Client: How can a nanobody grip a site that combines the tip of a protein chain with a helical surface of mixed acidic and greasy side chains? My target is a DUF488 domain-containing protein from the Terrabacteria group.

Target sequence: MDHIKIKRVYEPPEDTDGKRILVDRLWPRGISKKRAALDSWAKEIAPSPDLRKWFGHEAKKLNDFGKAYRGELTRNPDAMAWASKIADWLKQGDVTLLYAAKNPQVNHALILKDWLEQKILKIEI

Starting nanobody: DVQLQASGGGSVQAGGSLRLSCVASQNIESFGLMGWYRQVPGSQRERVALIRGSATAYAGSVEGRFTISRDNAKNSIYLQMNNLKPEDSAVYYCRAVNRGDYWGQGTQVTVSS

In silico complex, binder last:
């Protein structure tokens, strides 16, 4: 199974997670490295600090946040490098993006997952 | 082992439409990448349309005319082909990828001018 998935970092690790990548800029409070069980920490592709503060995880801002965050990702060479690395990992199994935000419907990992799927598919076509 | 059964090919006049279907023997949600490819005799198999999650991508020669879709309940992917041209004539193959790499047997599409 070679899917990009999202999951809260506080949920227990599972074998089906595949490669586990933290996509928050700051280390999540209250979790040790052992419990997080990361394969990587891709903090350089998290939203900029100013954008994160403006967003404040407010549902009404999600659409405008998504547009701005996609713009940051598109201009960020590290994001393309991560897309290529994740494309390679997907040949061997799933990749799970981990985030700390409480609301599974209002967070940056949703936007990042969609952006990665589109970029990886353009690499594959 | 995964089995993919492609169907829906046939002969049509230029400007016509066809819908290809590819049915998997197991749950297609287990595949991260699925797609349609085509091949004319003597040429390499070329990518036509791919789907991964909610993202789709198309070869430039078919963009705007072809649409890939997925129906998880029917364990199927489809290729809706509109405004067909003679150069679209080929054997069309579906593909599904997870840790394994699986191909359907192909379905012939023939477009006459």

Consultant: It has to satisfy polar groups while covering hydrocarbon. None of these binders has been made or assayed, so every structure and outcome is a prediction. Numbering runs sequentially along each chain, without an antibody scheme. Swaps are always in the binder, and the baseline is the best design so far.

Client: In CDR1, E29 hydrogen-bonds through its backbone to target H3. Would ordering E29D give me a better binder?

Consultant: No, a predicted equivalent, so the baseline stays. D29 keeps that bond, and binder N98 now rests against target M1. Side-chain length probably matters little for a bond made by the backbone.

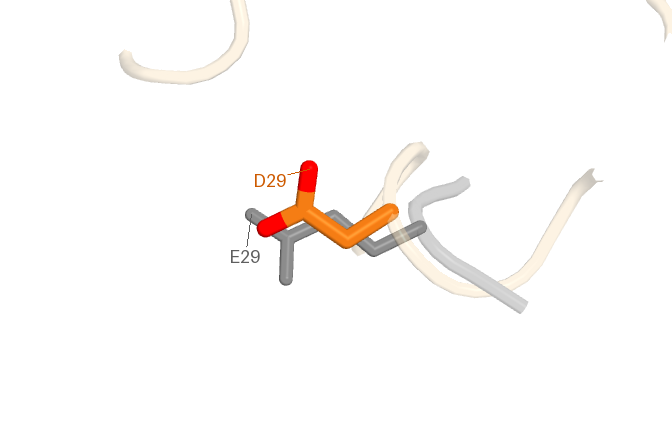
E29D, with the old side chain gray and the new one orange; target residues, blue in these close-ups, are too distant to appear here. The close-ups each come from a single predicted structure, whose polar contacts are dashed; the text follows the consensus of the predictions, so the two can differ.

Client: R99 in CDR3 hydrogen-bonds to the backbone of target Q92. Is R99S a gain or a loss?

Consultant: A predicted gain, and it enters the baseline. S99 gives up that bond and only brushes target M1. The contacts don't explain the improvement.

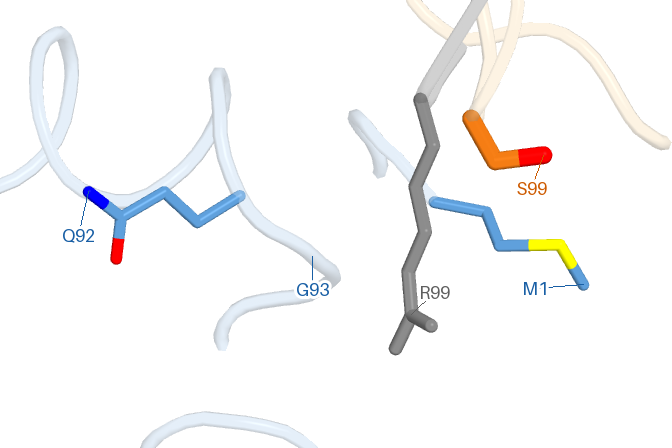
R99S with target M1, Q92 and G93.

Client: G32 in CDR1 lies lightly against target M1, D2 and H3. How does G32S compare with the baseline?

Consultant: It is predicted to underperform badly, with no reliable bound structure. Even a small side chain may crowd this spot, or the loop may need glycine's flexibility.

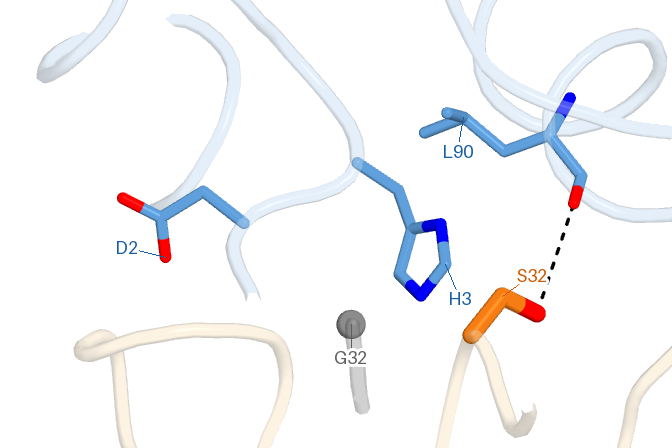
G32S with target D2, H3 and L90.

Client: R52 in CDR2 forms salt bridges with target D2 and E124, bonds to D2's backbone, and lies against E117, I120 and L121. Would R52K give me a better binder?

Consultant: No, a far worse one by prediction, with no convincing placement on the target. Lysine keeps the charge, so charge alone seems insufficient. It lacks arginine's broad, flat end for sharing hydrogen bonds and packing.

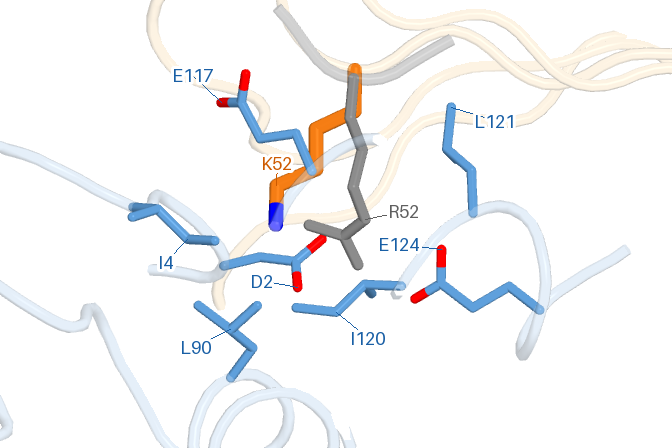
R52K laid onto the earlier pose, with target D2, E117, I120, L121 and E124.

Client: Take E29S+R52G+T56S. E29 and R52 have the contacts we discussed, while T56 in CDR2 grazes target L121. Gain or loss?

Consultant: A large predicted loss, and the model finds no dependable complex. Removing the side chain that covers target I120 and L121 is a plausible cause, but the swaps can't be judged separately.

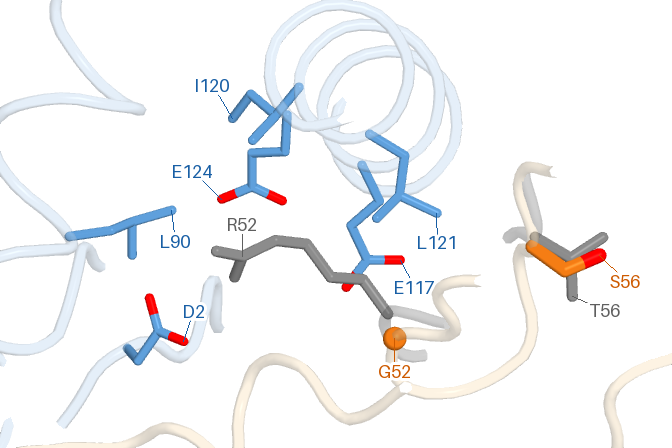
R52G+T56S laid onto the earlier pose, with target D2, I120, L121 and E124.

Client: Evaluate R52M+G53S+V97T. Beside R52 and its salt bridges, G53 just reaches target E117, while V97 in CDR3 skims target D2.

Consultant: It is predicted to outperform the baseline, and all three swaps carry forward. M52 loses the polar bonds but still covers target E117, I120 and L121. S53 hydrogen-bonds to target K113 and E117, and T97 to the backbone of target M1. Binder G32 also gains a backbone bond with M1, L33 settles against M1, and S54's backbone bonds to E117. Methionine plausibly suits the greasy patch while the new hydroxyls add bonds, though no swap can be credited alone.

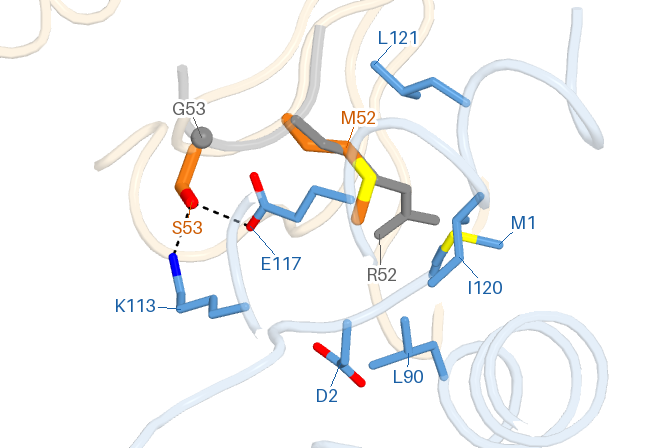
R52M+G53S with target K113, E117, I120 and L121.

Client: Binder G32 now bonds backbone to backbone with target M1. Would G32S give me a better binder in this setting?

Consultant: No, it is predicted to be much worse. S32 bonds to the backbones of target M1 and D2 and presses on D2 and H3, but binder F31 loses its backbone bond to H3. Serine has now fared badly in both settings, suggesting that it disturbs the loop's close fit.

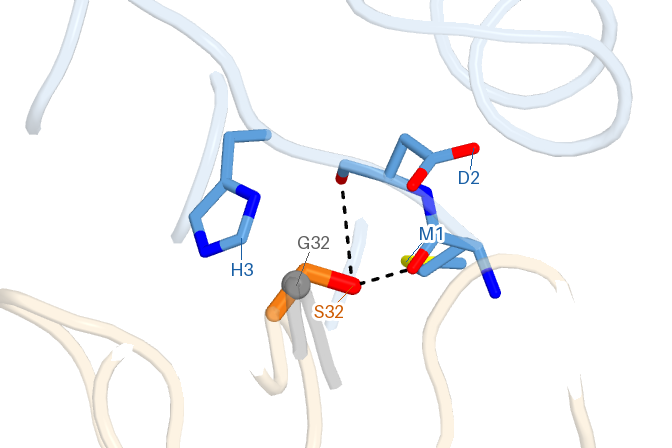
G32S with target M1, D2 and H3.

Client: A55 in CDR2 sits against target E117, Q118 and L121. Would you call A55H a gain or a loss?

Consultant: A predicted gain, making it the new baseline. H55 hydrogen-bonds to both the side chain and backbone of target D114 while resting on E117 and Q118. Binder S53 loses its bond to target K113, and S54 its bonds to D114 and E117. A ring that both packs and bonds apparently outweighs those losses.

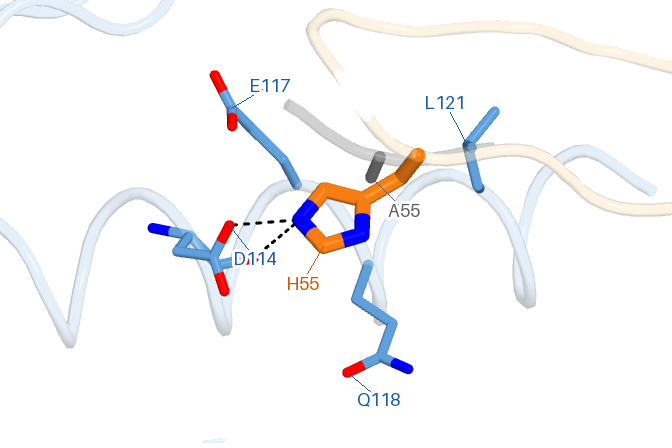
A55H with target D114, E117, Q118 and L121.

Client: How does F31Y+G32F+I51W compare? F31 and G32 make backbone bonds to target H3 and M1 respectively, and I51 in CDR2 has a glancing contact with target L121.

Consultant: It is predicted to fall far below the baseline. The binder shifts, with F32 against target H3, L90 and K91, Y31 hardly reaching H3, and W51 still grazing L121. Binder L33 comes off target M1, L50 comes off L121, and H55 loses its bond to D114's backbone. Bulk at position 32 is a reasonable suspect given the serine results, but it isn't isolated here.

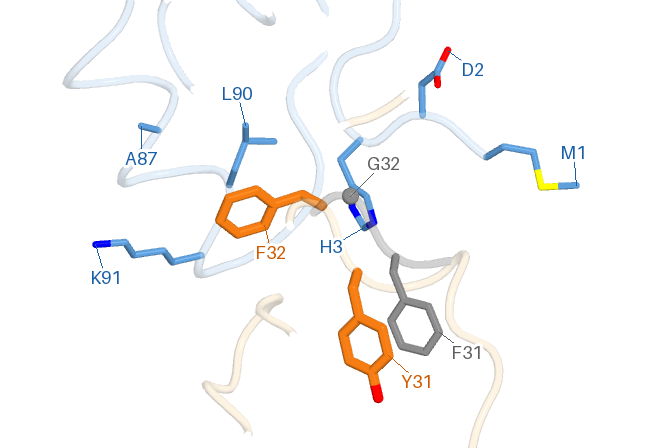
G32F+F31Y with target M1, D2, H3, L90 and K91.

Client: F31's bond to target H3 comes from its backbone. Would ordering F31I give me a better binder?

Consultant: No, a much worse one in the prediction. I31 only skims target D2 and H3, and binder G32, T97 and N98 all lose their bonds to M1's backbone. Phenylalanine may support a loop shape that branched isoleucine cannot.

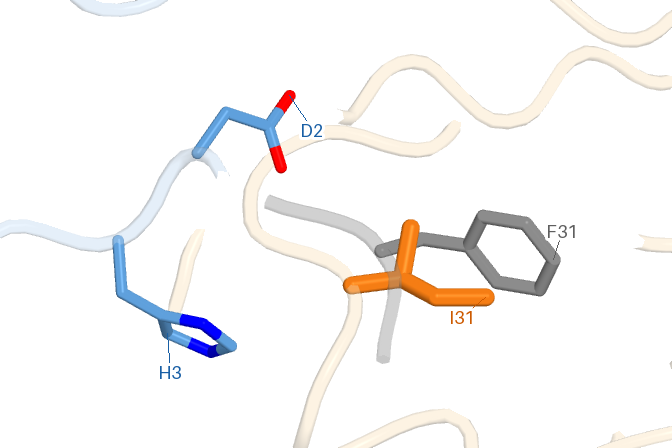
F31I with target D2 and H3.

Client: T97 hydrogen-bonds to the backbone of target M1. Is T97R a gain or a loss?

Consultant: A predicted loss. R97 forms a salt bridge with target E124, and both it and binder M52 lean on M1, but the threonine's bond is gone. That short bond may be worth more than a salt bridge from a long, flexible side chain.

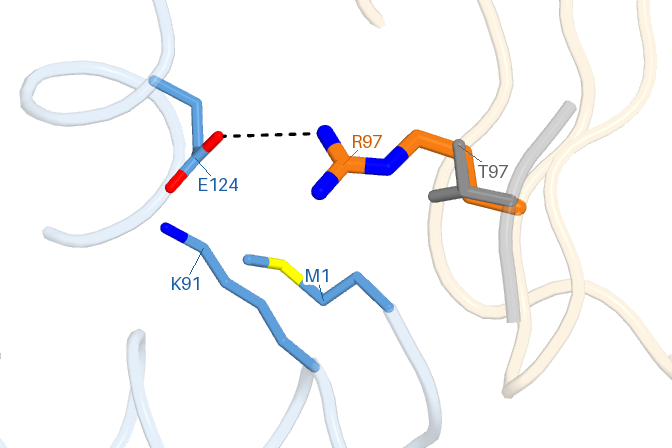
T97R with target M1, K91 and E124.

Client: N98 in CDR3 pairs its backbone with that of target M1. Evaluate N98E against the baseline.

Consultant: It is predicted to do far worse, with no trustworthy binding arrangement. A negative charge near target D2 may be repelled, or the loop may depend on asparagine for its shape.

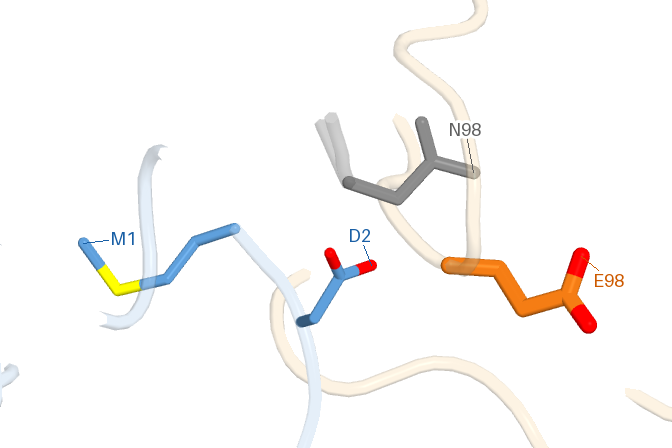
N98E with target M1 and D2.

Client: Y58 and A59 in CDR2 lightly touch target I125, and S99's backbone now bonds to target D2. Would Y58W+A59I+S99R give me a better binder?

Consultant: No, the prediction is far worse, and no credible complex emerges. Restoring R99 undoes an earlier gain, but the starting design accommodated it, so added bulk near target I125 may contribute too.

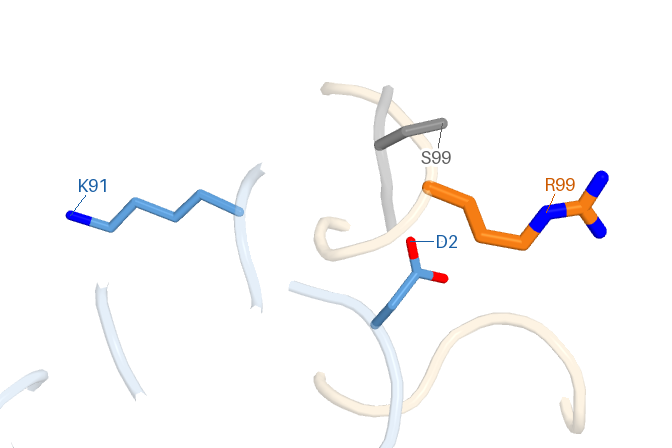
S99R laid onto the earlier pose, with target D2 and K91.

Client: H55 bonds to target D114 and rests on E117 and Q118. Gain or loss for H55I?

Consultant: A large predicted loss. I55 lies against target E117, Q118 and L121, much as alanine did, but cannot bond to D114 through its side chain. Histidine's advantage therefore seems to come from its polar ring more than its size.

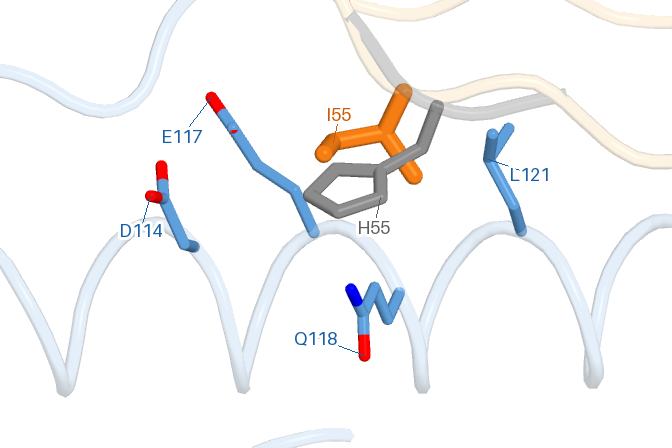
H55I with target D114, E117, Q118 and L121.

Client: S53 now only brushes target K113 and E117. How does S53Y compare with the baseline?

Consultant: It is predicted to underperform by a wide margin. Y53 scarcely reaches target E117, and binder framework residue R47 stops packing against target E124. The ring may nudge the binder out of position, though these contacts hardly explain so large a drop.

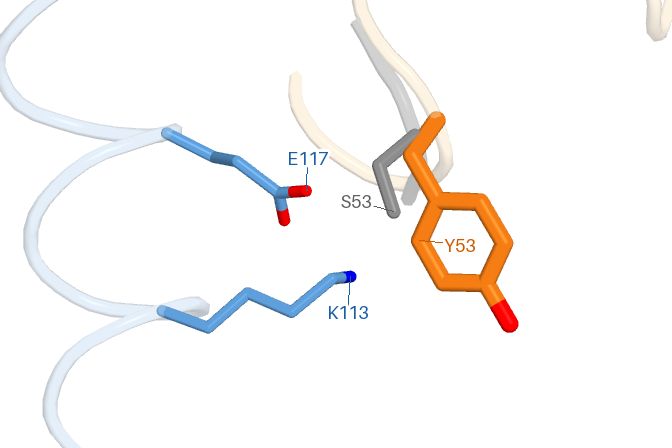
S53Y with target K113 and E117.

Client: A57 in CDR2 nestles against target L121 and I125. Would ordering A57V give me a better binder?

Consultant: No, it is predicted to be far worse, without a reliable bound position. Valine suits greasy neighbors chemically, so the likely problem is room for its extra methyl groups.

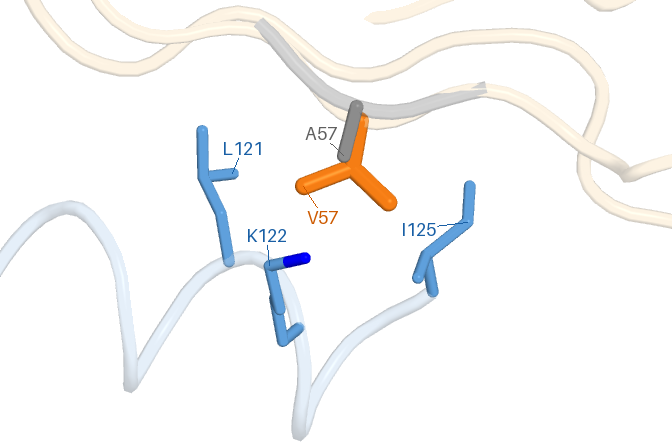
A57V laid onto the earlier pose, with target L121, K122 and I125.

Client: Which design comes out best overall?

Consultant: The one carrying R52M+G53S+A55H+V97T+R99S. It is predicted to bind far better than the start, with a confidently modelled interface.

Final nanobody: DVQLQASGGGSVQAGGSLRLSCVASQNIESFGLMGWYRQVPGSQRERVALIMSSHTAYAGSVEGRFTISRDNAKNSIYLQMNNLKPEDSAVYYCRATNSGDYWGQGTQVTVSS

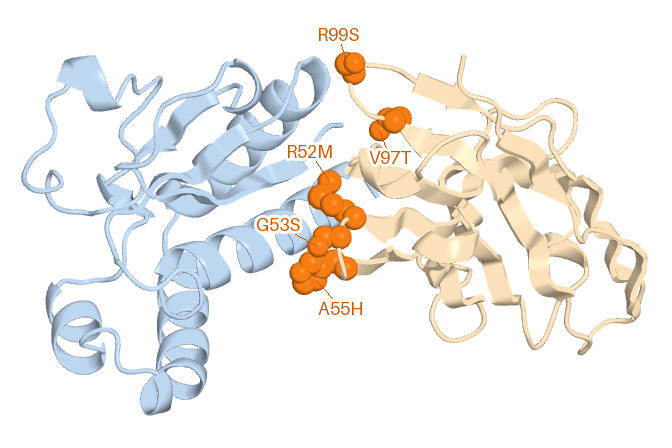
The final complex, with the target pale blue, the binder pale orange and side chains that differ from the start as orange spheres.

Client: So what does this target want from a binder?

Consultant: The predictions favor a close fit in two areas. At the target's first residues, M1, D2 and H3, the grip is mostly backbone hydrogen bonding, from binder E29, F31, G32, N98 and S99, joined by T97's hydroxyl and L33's packing. They favor phenylalanine at 31, glycine at 32, asparagine at 98 and small polar side chains at 97 and 99, while 29 accepts either acid.

Along the target's helix, they favor methionine at binder 52, introduced together with S53 and T97, over target I120 and L121. Binder L50 and a small A57 cover target L121 and I125, R47 holds E124, and position 55 does best with histidine bonding to D114.

They argue against extra bulk at binder 32, 53 and 57, isoleucine at 31 or 55, glutamate at 98, lysine at 52, and arginine at 97 or 99. Despite this site's acidic residues, snug packing and short hydrogen bonds fare better in the predictions than added positive charge.